An arginine juts from a helix of N-acetylmuramoyl-L-alanine amidase, offering a binder both a positive charge and a long stem to pack against. Beside it lies a hydrophobic patch where the helix meets neighbouring strands. This series of nanobody (VHH) variants explored that site.

Target sequence: MRNITEIIVHCTATPAGRAVTAAEVDRWHRERGFDGIGYHYLVGLDGTIEAGRPEERVGAHCLGHNARSIGVCYVGGCDRDMRPADTRTDAQRRALLRLLKALLRRYPLASIRSHRDFAAKACPSFDATGEYAGLGK

Starting nanobody: QLQLVESGGGLVQAGGSMRLSCAASGTIRGYMMGWHRQAPGKQRELVAKILVTFPEYDDSVKGRFTISRDNTKNTVYLQMNSLKVEDTAVYYCAADRDTSDSWDYWGQGTQVTVSS

In silico complex, binder last:
Amino acid sequence: MRNITEIIVHCTATPAGRAVTAAEVDRWHRERGFDGIGYHYLVGLDGTIEAGRPEERVGAHCLGHNARSIGVCYVGGCDRDMRPADTRTDAQRRALLRLLKALLRRYPLASIRSHRDFAAKACPSFDATGEYAGLGK
Amino acid sequence: QLQLVESGGGLVQAGGSMRLSCAASGTIRGYMMGWHRQAPGKQRELVAKILVTFPEYDDSVKGRFTISRDNTKNTVYLQMNSLKVEDTAVYYCAADRDTSDSWDYWGQGTQVTVSS
């Protein structure tokens, strides 16, 4: 069991309304040279939560933070013009809350963070750190 | 349209064990899956649910029942240990598409009878 101190929220950086599955992300990450999907969980447009990389394995989602973190990714994060935008559907917002609460019960000392807290990018296209700061208290 | 079929119910003496299975007609990957039960004259109640890898249990069954799932077989299980007479009920498998506790799909149920 890994010593998890962070749960890091990501987006696929895909346009609003475009469906993406964990299998597709797995293919994309393999094409980039990763050993499969780098996220531990993926939240689809309809709120469906798919498991990605097993939690016992180190992820490939946030340079310098993978060893001590769980990667949670939602499908979306860009508008039609490929500009960063908070595209979360109502179903995704509910599913993210349920998943993040479940993860905090498993890892009660972890904090929820945004990918952009650690990288020069807009991912996850909203302030997950701020939004979930009180979750689990 | 996901179809769910329970099996494994029957008669068991108090203190015994039983394993229920729920076979789905299609993929259960991405669904929250659950077991509910209804005793004669009582309201149907949630027994256990599993969100991806995260089980939750009603207090009355904690430590005695275990929910699990096998997404490659599209099957959900309920392992019931240390059974009590009050566990007697029809047990229903259910699936929730959007994890809102809406429970969109239901099986027909399997009877579990615990005798003293």

All structures were modelled, so every effect on binding is a prediction, not a measurement. Numbering runs sequentially along each chain and follows no antibody scheme.

At the start, the binder's CDR2 loop covered the patch with L51, V52, T53 and F54, while CDR3 met the arginine, target R98. Binder R29 and E56 formed salt bridges with target E50 and R105, respectively. Each variant was made from, and compared with, the best design so far, called the parent sequence.

## Variant 1: D101W

The predicted affinity conferred by D101W trailed that of the parent sequence. In CDR3, D101 had formed a salt bridge with target R98, which a neutral, bulky tryptophan cannot do. Losing that pairing may explain the drop, although the variant could not be placed reliably on the target.

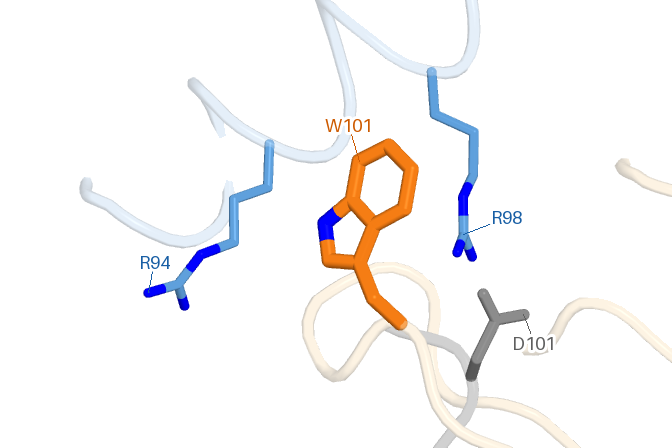
D101W near target R94 and R98, with the old side chain in gray, the new one in orange and target residues in blue. Throughout, dashed lines are the polar contacts of just the one model drawn; a bond that most other predictions lack is treated as absent in the text.

## Variant 2: T53G

Incorporating T53G was predicted to reduce affinity sharply. This CDR2 threonine had hydrogen-bonded to target Y41 and made a backbone hydrogen bond with target R106. Glycine gave no trustworthy binding arrangement, perhaps because removing the side chain left a gap and loosened the loop.

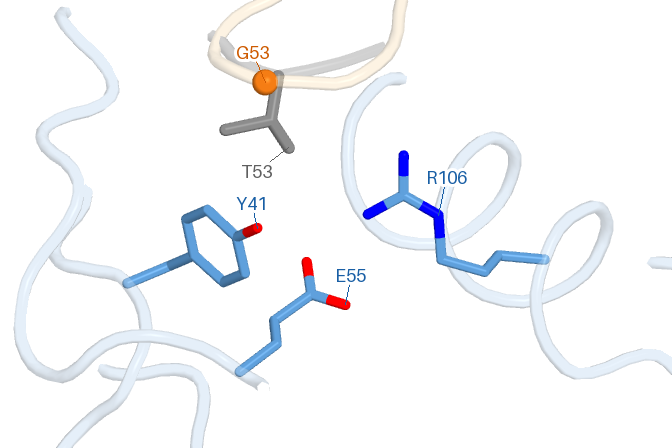
T53G beside target Y41, E55 and R106.

## Variant 3: T53A

Computed affinity for the target after T53A was greatly reduced, and the binder's position was again uncertain. Alanine is less flexible than glycine, so a floppy loop is unlikely to be the whole explanation. Both residues probably lacked the bulk to fill threonine's place against target Y41.

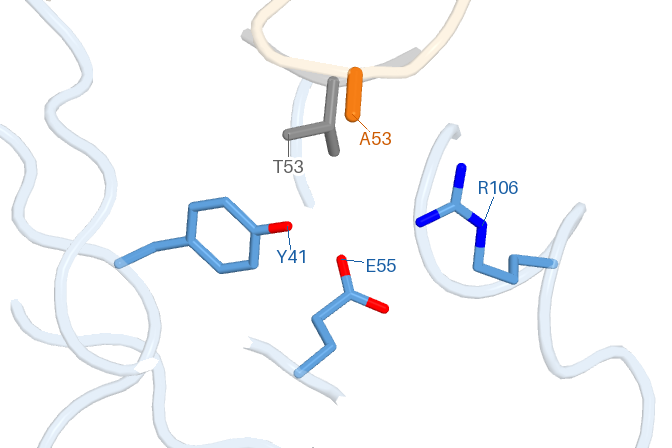
T53A with target Y41, E55 and R106.

## Variant 4: F54W

F54W was likely a major setback for predicted binding. In CDR2, F54 had nestled among target Y41, L99, A102, L103 and R106. Tryptophan is also aromatic, but its double ring may have been too large for that hollow, and no dependable complex emerged.

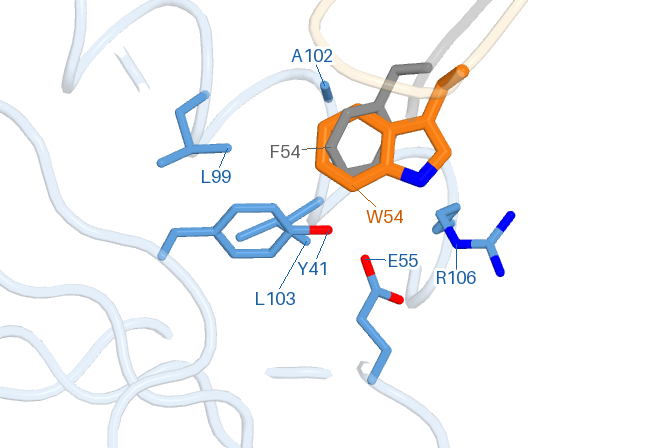
F54W among target Y41, L99, A102, L103 and R106.

## Variant 5: F54N

After F54N, the binder was predicted to hold the target far more loosely than the parent sequence did. Its contacts could not be assigned with confidence, but a small, polar asparagine would be a poor partner for the target's leucines and alanine.

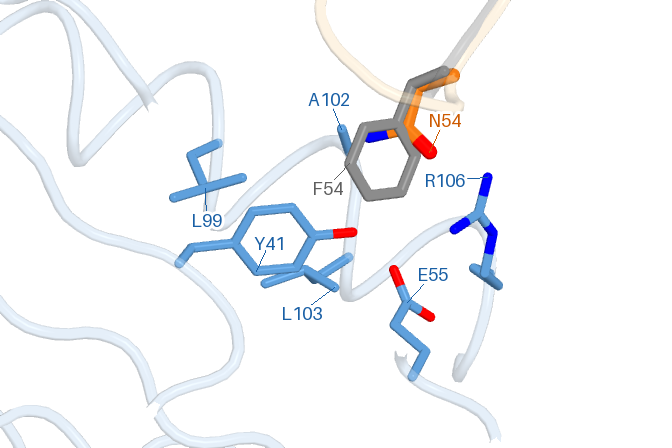
F54N laid onto the parent's pose, near target Y41, L99, A102 and L103.

## Variant 6: L51M

The modelled affinity conferred by L51M roughly equalled that of the parent sequence. In CDR2, leucine had touched target I49 and R98, whereas methionine touched only R98.

Around that arginine, binder T99 gained a hydrogen bond, M32 lost its packing, D101 lost its salt bridge, and the positive charge of K49 no longer sat close by. These changes may have cancelled out. Leucine stayed.

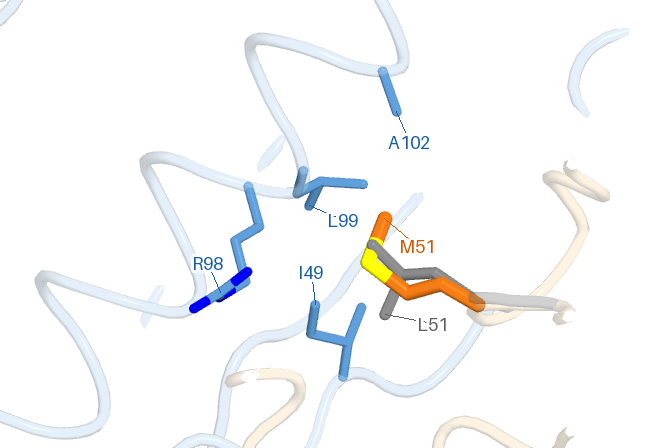
L51M beside target I49, R98, L99 and A102.

## Variant 7: L51Y/T53Q

Incorporating L51Y/T53Q was expected to cut affinity steeply. Two compact CDR2 residues, one against target I49 and R98 and the other bonded to Y41 and R106, gave way to longer side chains with polar ends. Crowding is plausible, but there was no reliable structure, and neither substitution can be blamed alone.

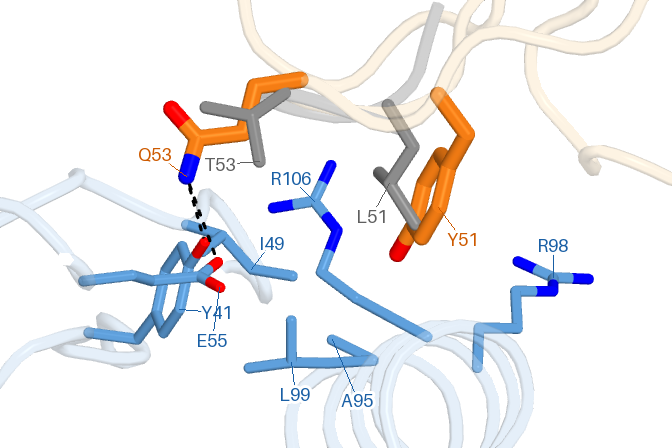
L51Y/T53Q with target Y41, I49, R98 and R106.

## Variant 8: L51I/F54E

Predicted affinity after L51I/F54E was much lower, with no convincing fit to the target. Isoleucine changed the branching of the side chain that had met target I49 and R98, while glutamate put a charge where phenylalanine had sat among hydrophobic residues. Burying a charge is costly, though the two effects were not separated.

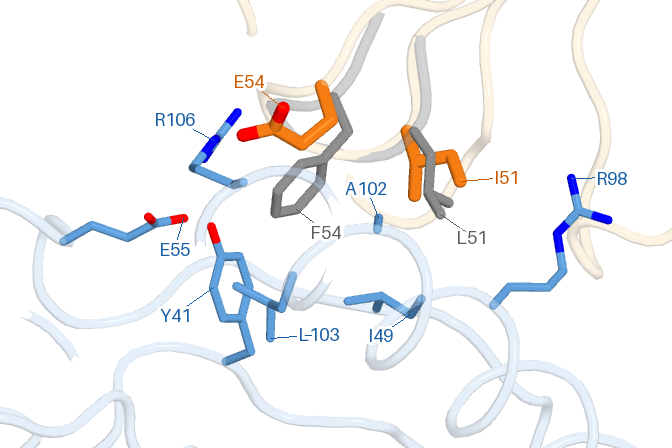
L51I/F54E laid onto the parent's pose, near target Y41, I49, R98 and L103.

## Variant 9: D96V/D98T

D96V/D98T was likely an improvement in modelled binding. In CDR3, binder D98 had only grazed target R94. Threonine instead hydrogen-bonded to the backbone of target G47, rested against I49 and made a backbone hydrogen bond with R98. Binder position 96 had no consistent contact before or after.

Elsewhere, binder T99 picked up target A91, and a backbone hydrogen bond with target R98 passed from T99 to S100. Binder M32 and K49 no longer lay against or near that arginine. The threonine's contacts offer an explanation, but removing two negative charges may also have reshaped the loop. Both substitutions were carried forward.

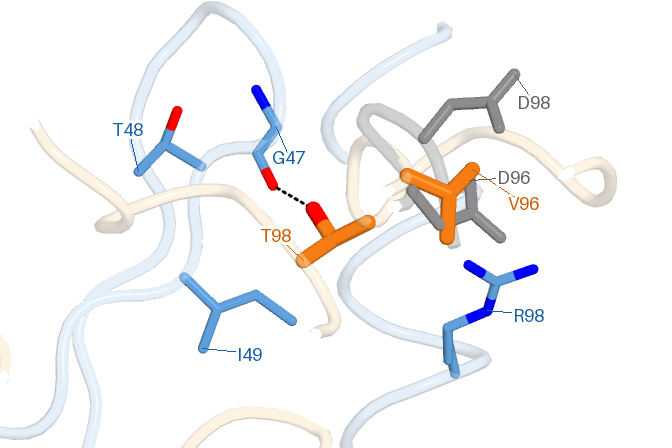
D96V/D98T near target G47, T48, I49 and R98, with the old binder laid onto the new pose.

## Variant 10: M32E

After M32E, the binder was predicted to grip the target more tightly than the parent sequence did. The CDR1 methionine had been left without a steady partner, and glutamate formed a salt bridge with target R98. Binder D101 lost its own bridge to R98 in this model, suggesting that position 32 was the better place from which to meet the charge. E32 was kept.

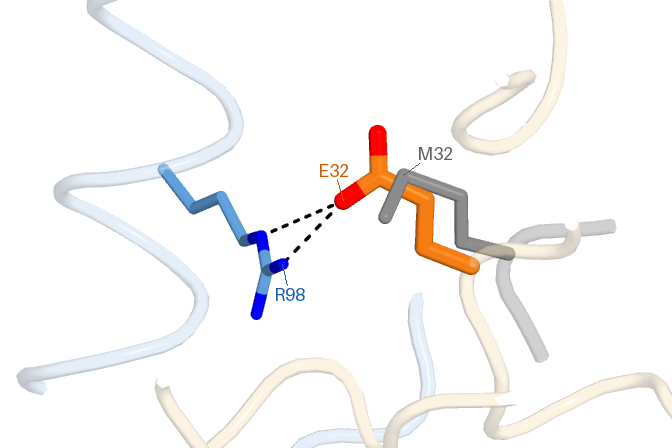
M32E beside target R98.

## Variant 11: E56R/S100E

The computed affinity conferred by E56R/S100E fell far short of the parent sequence's. Binder E56 in CDR2 had paired with target R105, and S100 in CDR3 had made a backbone hydrogen bond with target R98.

The nanobody now sat differently, with its R56 bridging to the target's own E56 and its E100 making no stable contact. Reversing the charge opposite R105 could have driven the move, but S100E may have contributed.

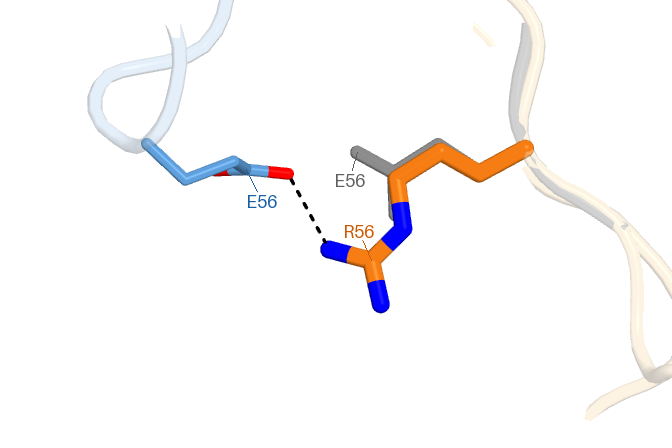
Binder E56R and target E56, with the old binder laid onto the new pose.

## Variant 12: L51Q/T53R

Incorporating L51Q/T53R was predicted to weaken binding severely. Binder L51 had leaned on target R98, and T53 had bonded to target Y41 and R106. In an altered binding orientation, Q51 met target A51, while R53 formed a salt bridge with target D26 but lay against the like-charged R30. A new salt bridge apparently could not compensate for disrupting the original CDR2 fit.

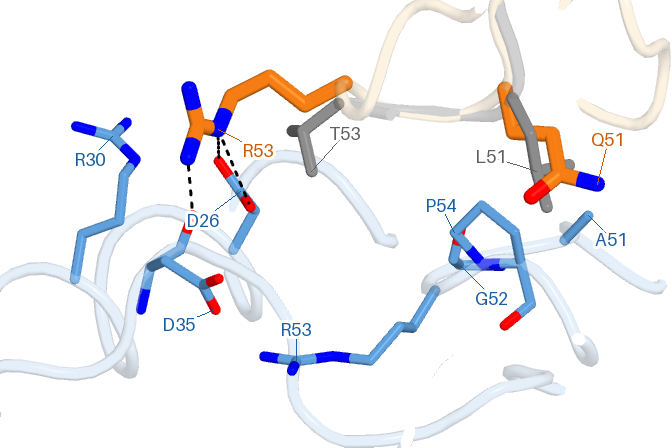
L51Q/T53R near target D26, R30 and A51, with the old binder laid onto the new pose.

## Variant 13: S100G

Expected affinity for the target after S100G was improved. Glycine preserved the backbone hydrogen bond with target R98, and binder E56 gained packing against target R105. The local contacts do not explain the gain, though glycine may have eased the bend in CDR3. It joined the parent sequence.

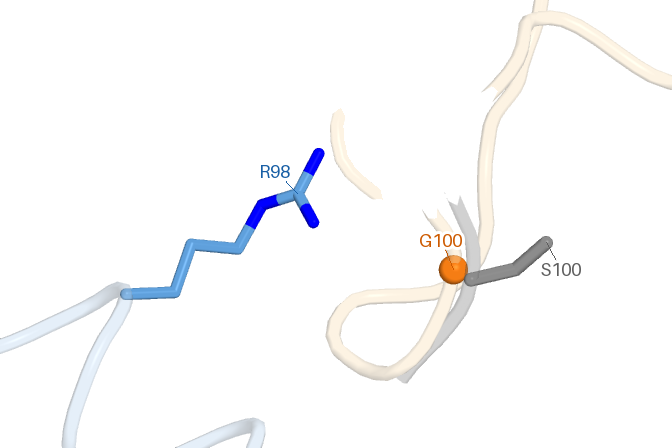
S100G next to target R98.

## Variant 14: F54I/V96L

F54I/V96L was likely a step up in predicted affinity. Isoleucine retained phenylalanine's contacts with target Y41, A102 and L103, but not those with L99 and R106. In CDR3, leucine packed against target R98, which valine had hardly reached.

Binder L51 now touched target L99, T53 lost its backbone bond with target R106, and K49 came near the like charge of target R105. The overall packing may have been better, but the credit cannot be divided. Both substitutions were kept.

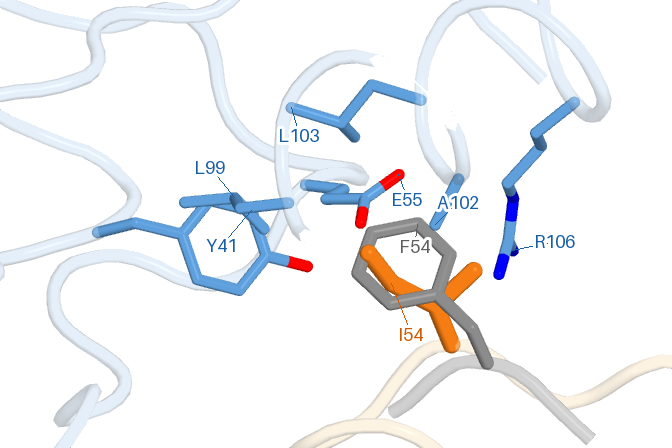
F54I among target Y41, L99, A102, L103 and R106.

## Variant 15: T53V

After T53V, the modelled binder held on about as tightly as the parent sequence did. Valine has nearly threonine's shape without the hydroxyl, and it replaced the hydrogen bond to target Y41 with packing. Alongside the glycine and alanine results in an earlier parent, this suggests that a small, branched shape mattered more than the bond. Threonine stayed.

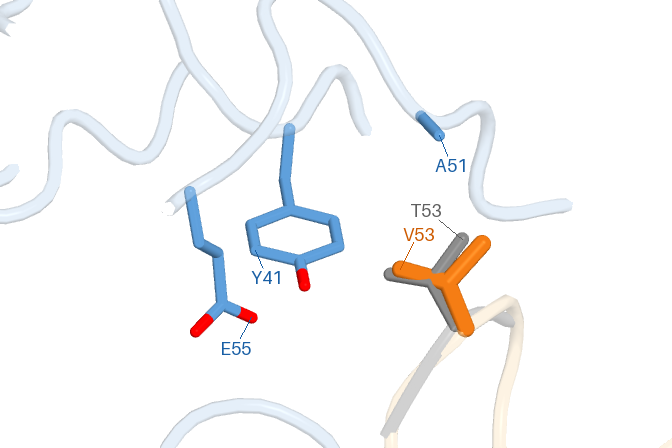
T53V beside target Y41, A51 and E55.

## Variant 16: L51F/T98V

The predicted affinity conferred by L51F/T98V lagged far behind that of the parent sequence. Phenylalanine added target I49 and A102 to leucine's contacts with R98 and L99. Binder V98 kept threonine's contacts with target I49 and R98 and reached A95, but lost the hydrogen bond to the G47 backbone.

Binder R97 gained a backbone bond with target R98, while L96 lost its packing there. More contacts did not mean a better design: the missing hydroxyl, crowding by the ring, or both may have outweighed them.

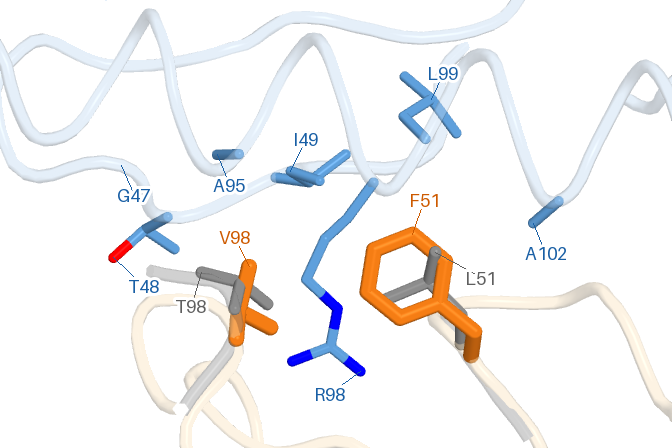
L51F/T98V with target G47, I49, A95, R98, L99 and A102.

## Variant 17: E32W

Incorporating E32W was predicted to reduce affinity greatly. Tryptophan traded the salt bridge with target R98 for packing. Binder L51 and L96 both lost contact with that arginine, and T99 lost contact with target R94. The large ring probably disturbed its neighbours as well as removing a useful charge, and glutamate stayed.

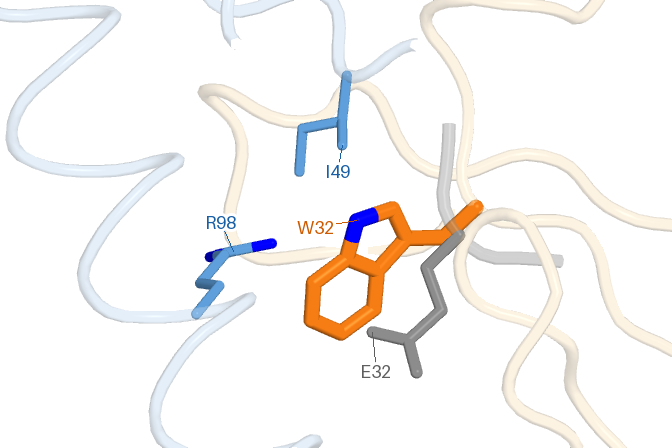
E32W near target I49 and R98.

## What the target wants from a binder

The best design overall was variant 14, carrying M32E/F54I/D96L/D98T/S100G relative to the start. Its predicted binding ranked far above the starting nanobody's, and its interface was modelled with confidence.

Final sequence: QLQLVESGGGLVQAGGSMRLSCAASGTIRGYEMGWHRQAPGKQRELVAKILVTIPEYDDSVKGRFTISRDNTKNTVYLQMNSLKVEDTAVYYCAALRTTGDSWDYWGQGTQVTVSS

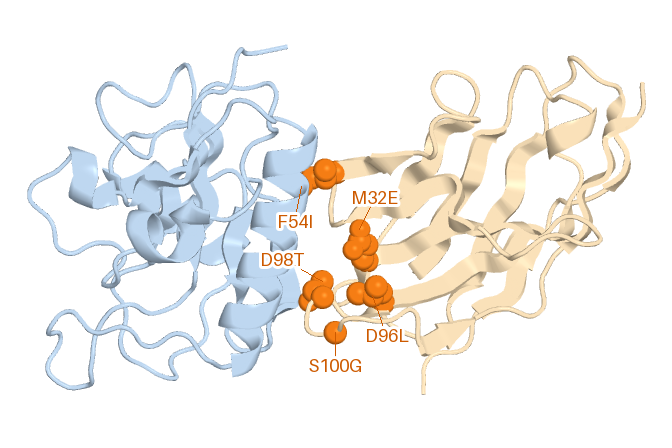
The final complex, with the target in pale blue, the binder in pale orange and side chains that differ from the start as orange spheres.

The predictions favored surrounding target R98 with several kinds of contact. In the final model, binder E32 and D101 both formed salt bridges with it, L51 and L96 packed against it, and T98 and G100 made backbone hydrogen bonds. Binder T98 also bonded to target G47, T99 rested on target A91 and R94, and an acid at binder position 56 paired with target R105.

Over the hydrophobic patch, the models favored closely fitting CDR2 side chains: leucine or methionine at 51, a small branched threonine or valine at 53, and hydrophobic isoleucine or phenylalanine at 54. Binder V52 packed here too but was never varied.

The predictions argued against shrinking position 53, putting a polar residue at 54, or placing tryptophan at 32, 54 or 101. With less certainty, because the substitutions came in pairs, they also disfavored aromatic rings at 51, long polar side chains at 53, a positive charge at 56 and loss of the hydroxyl at binder position 98.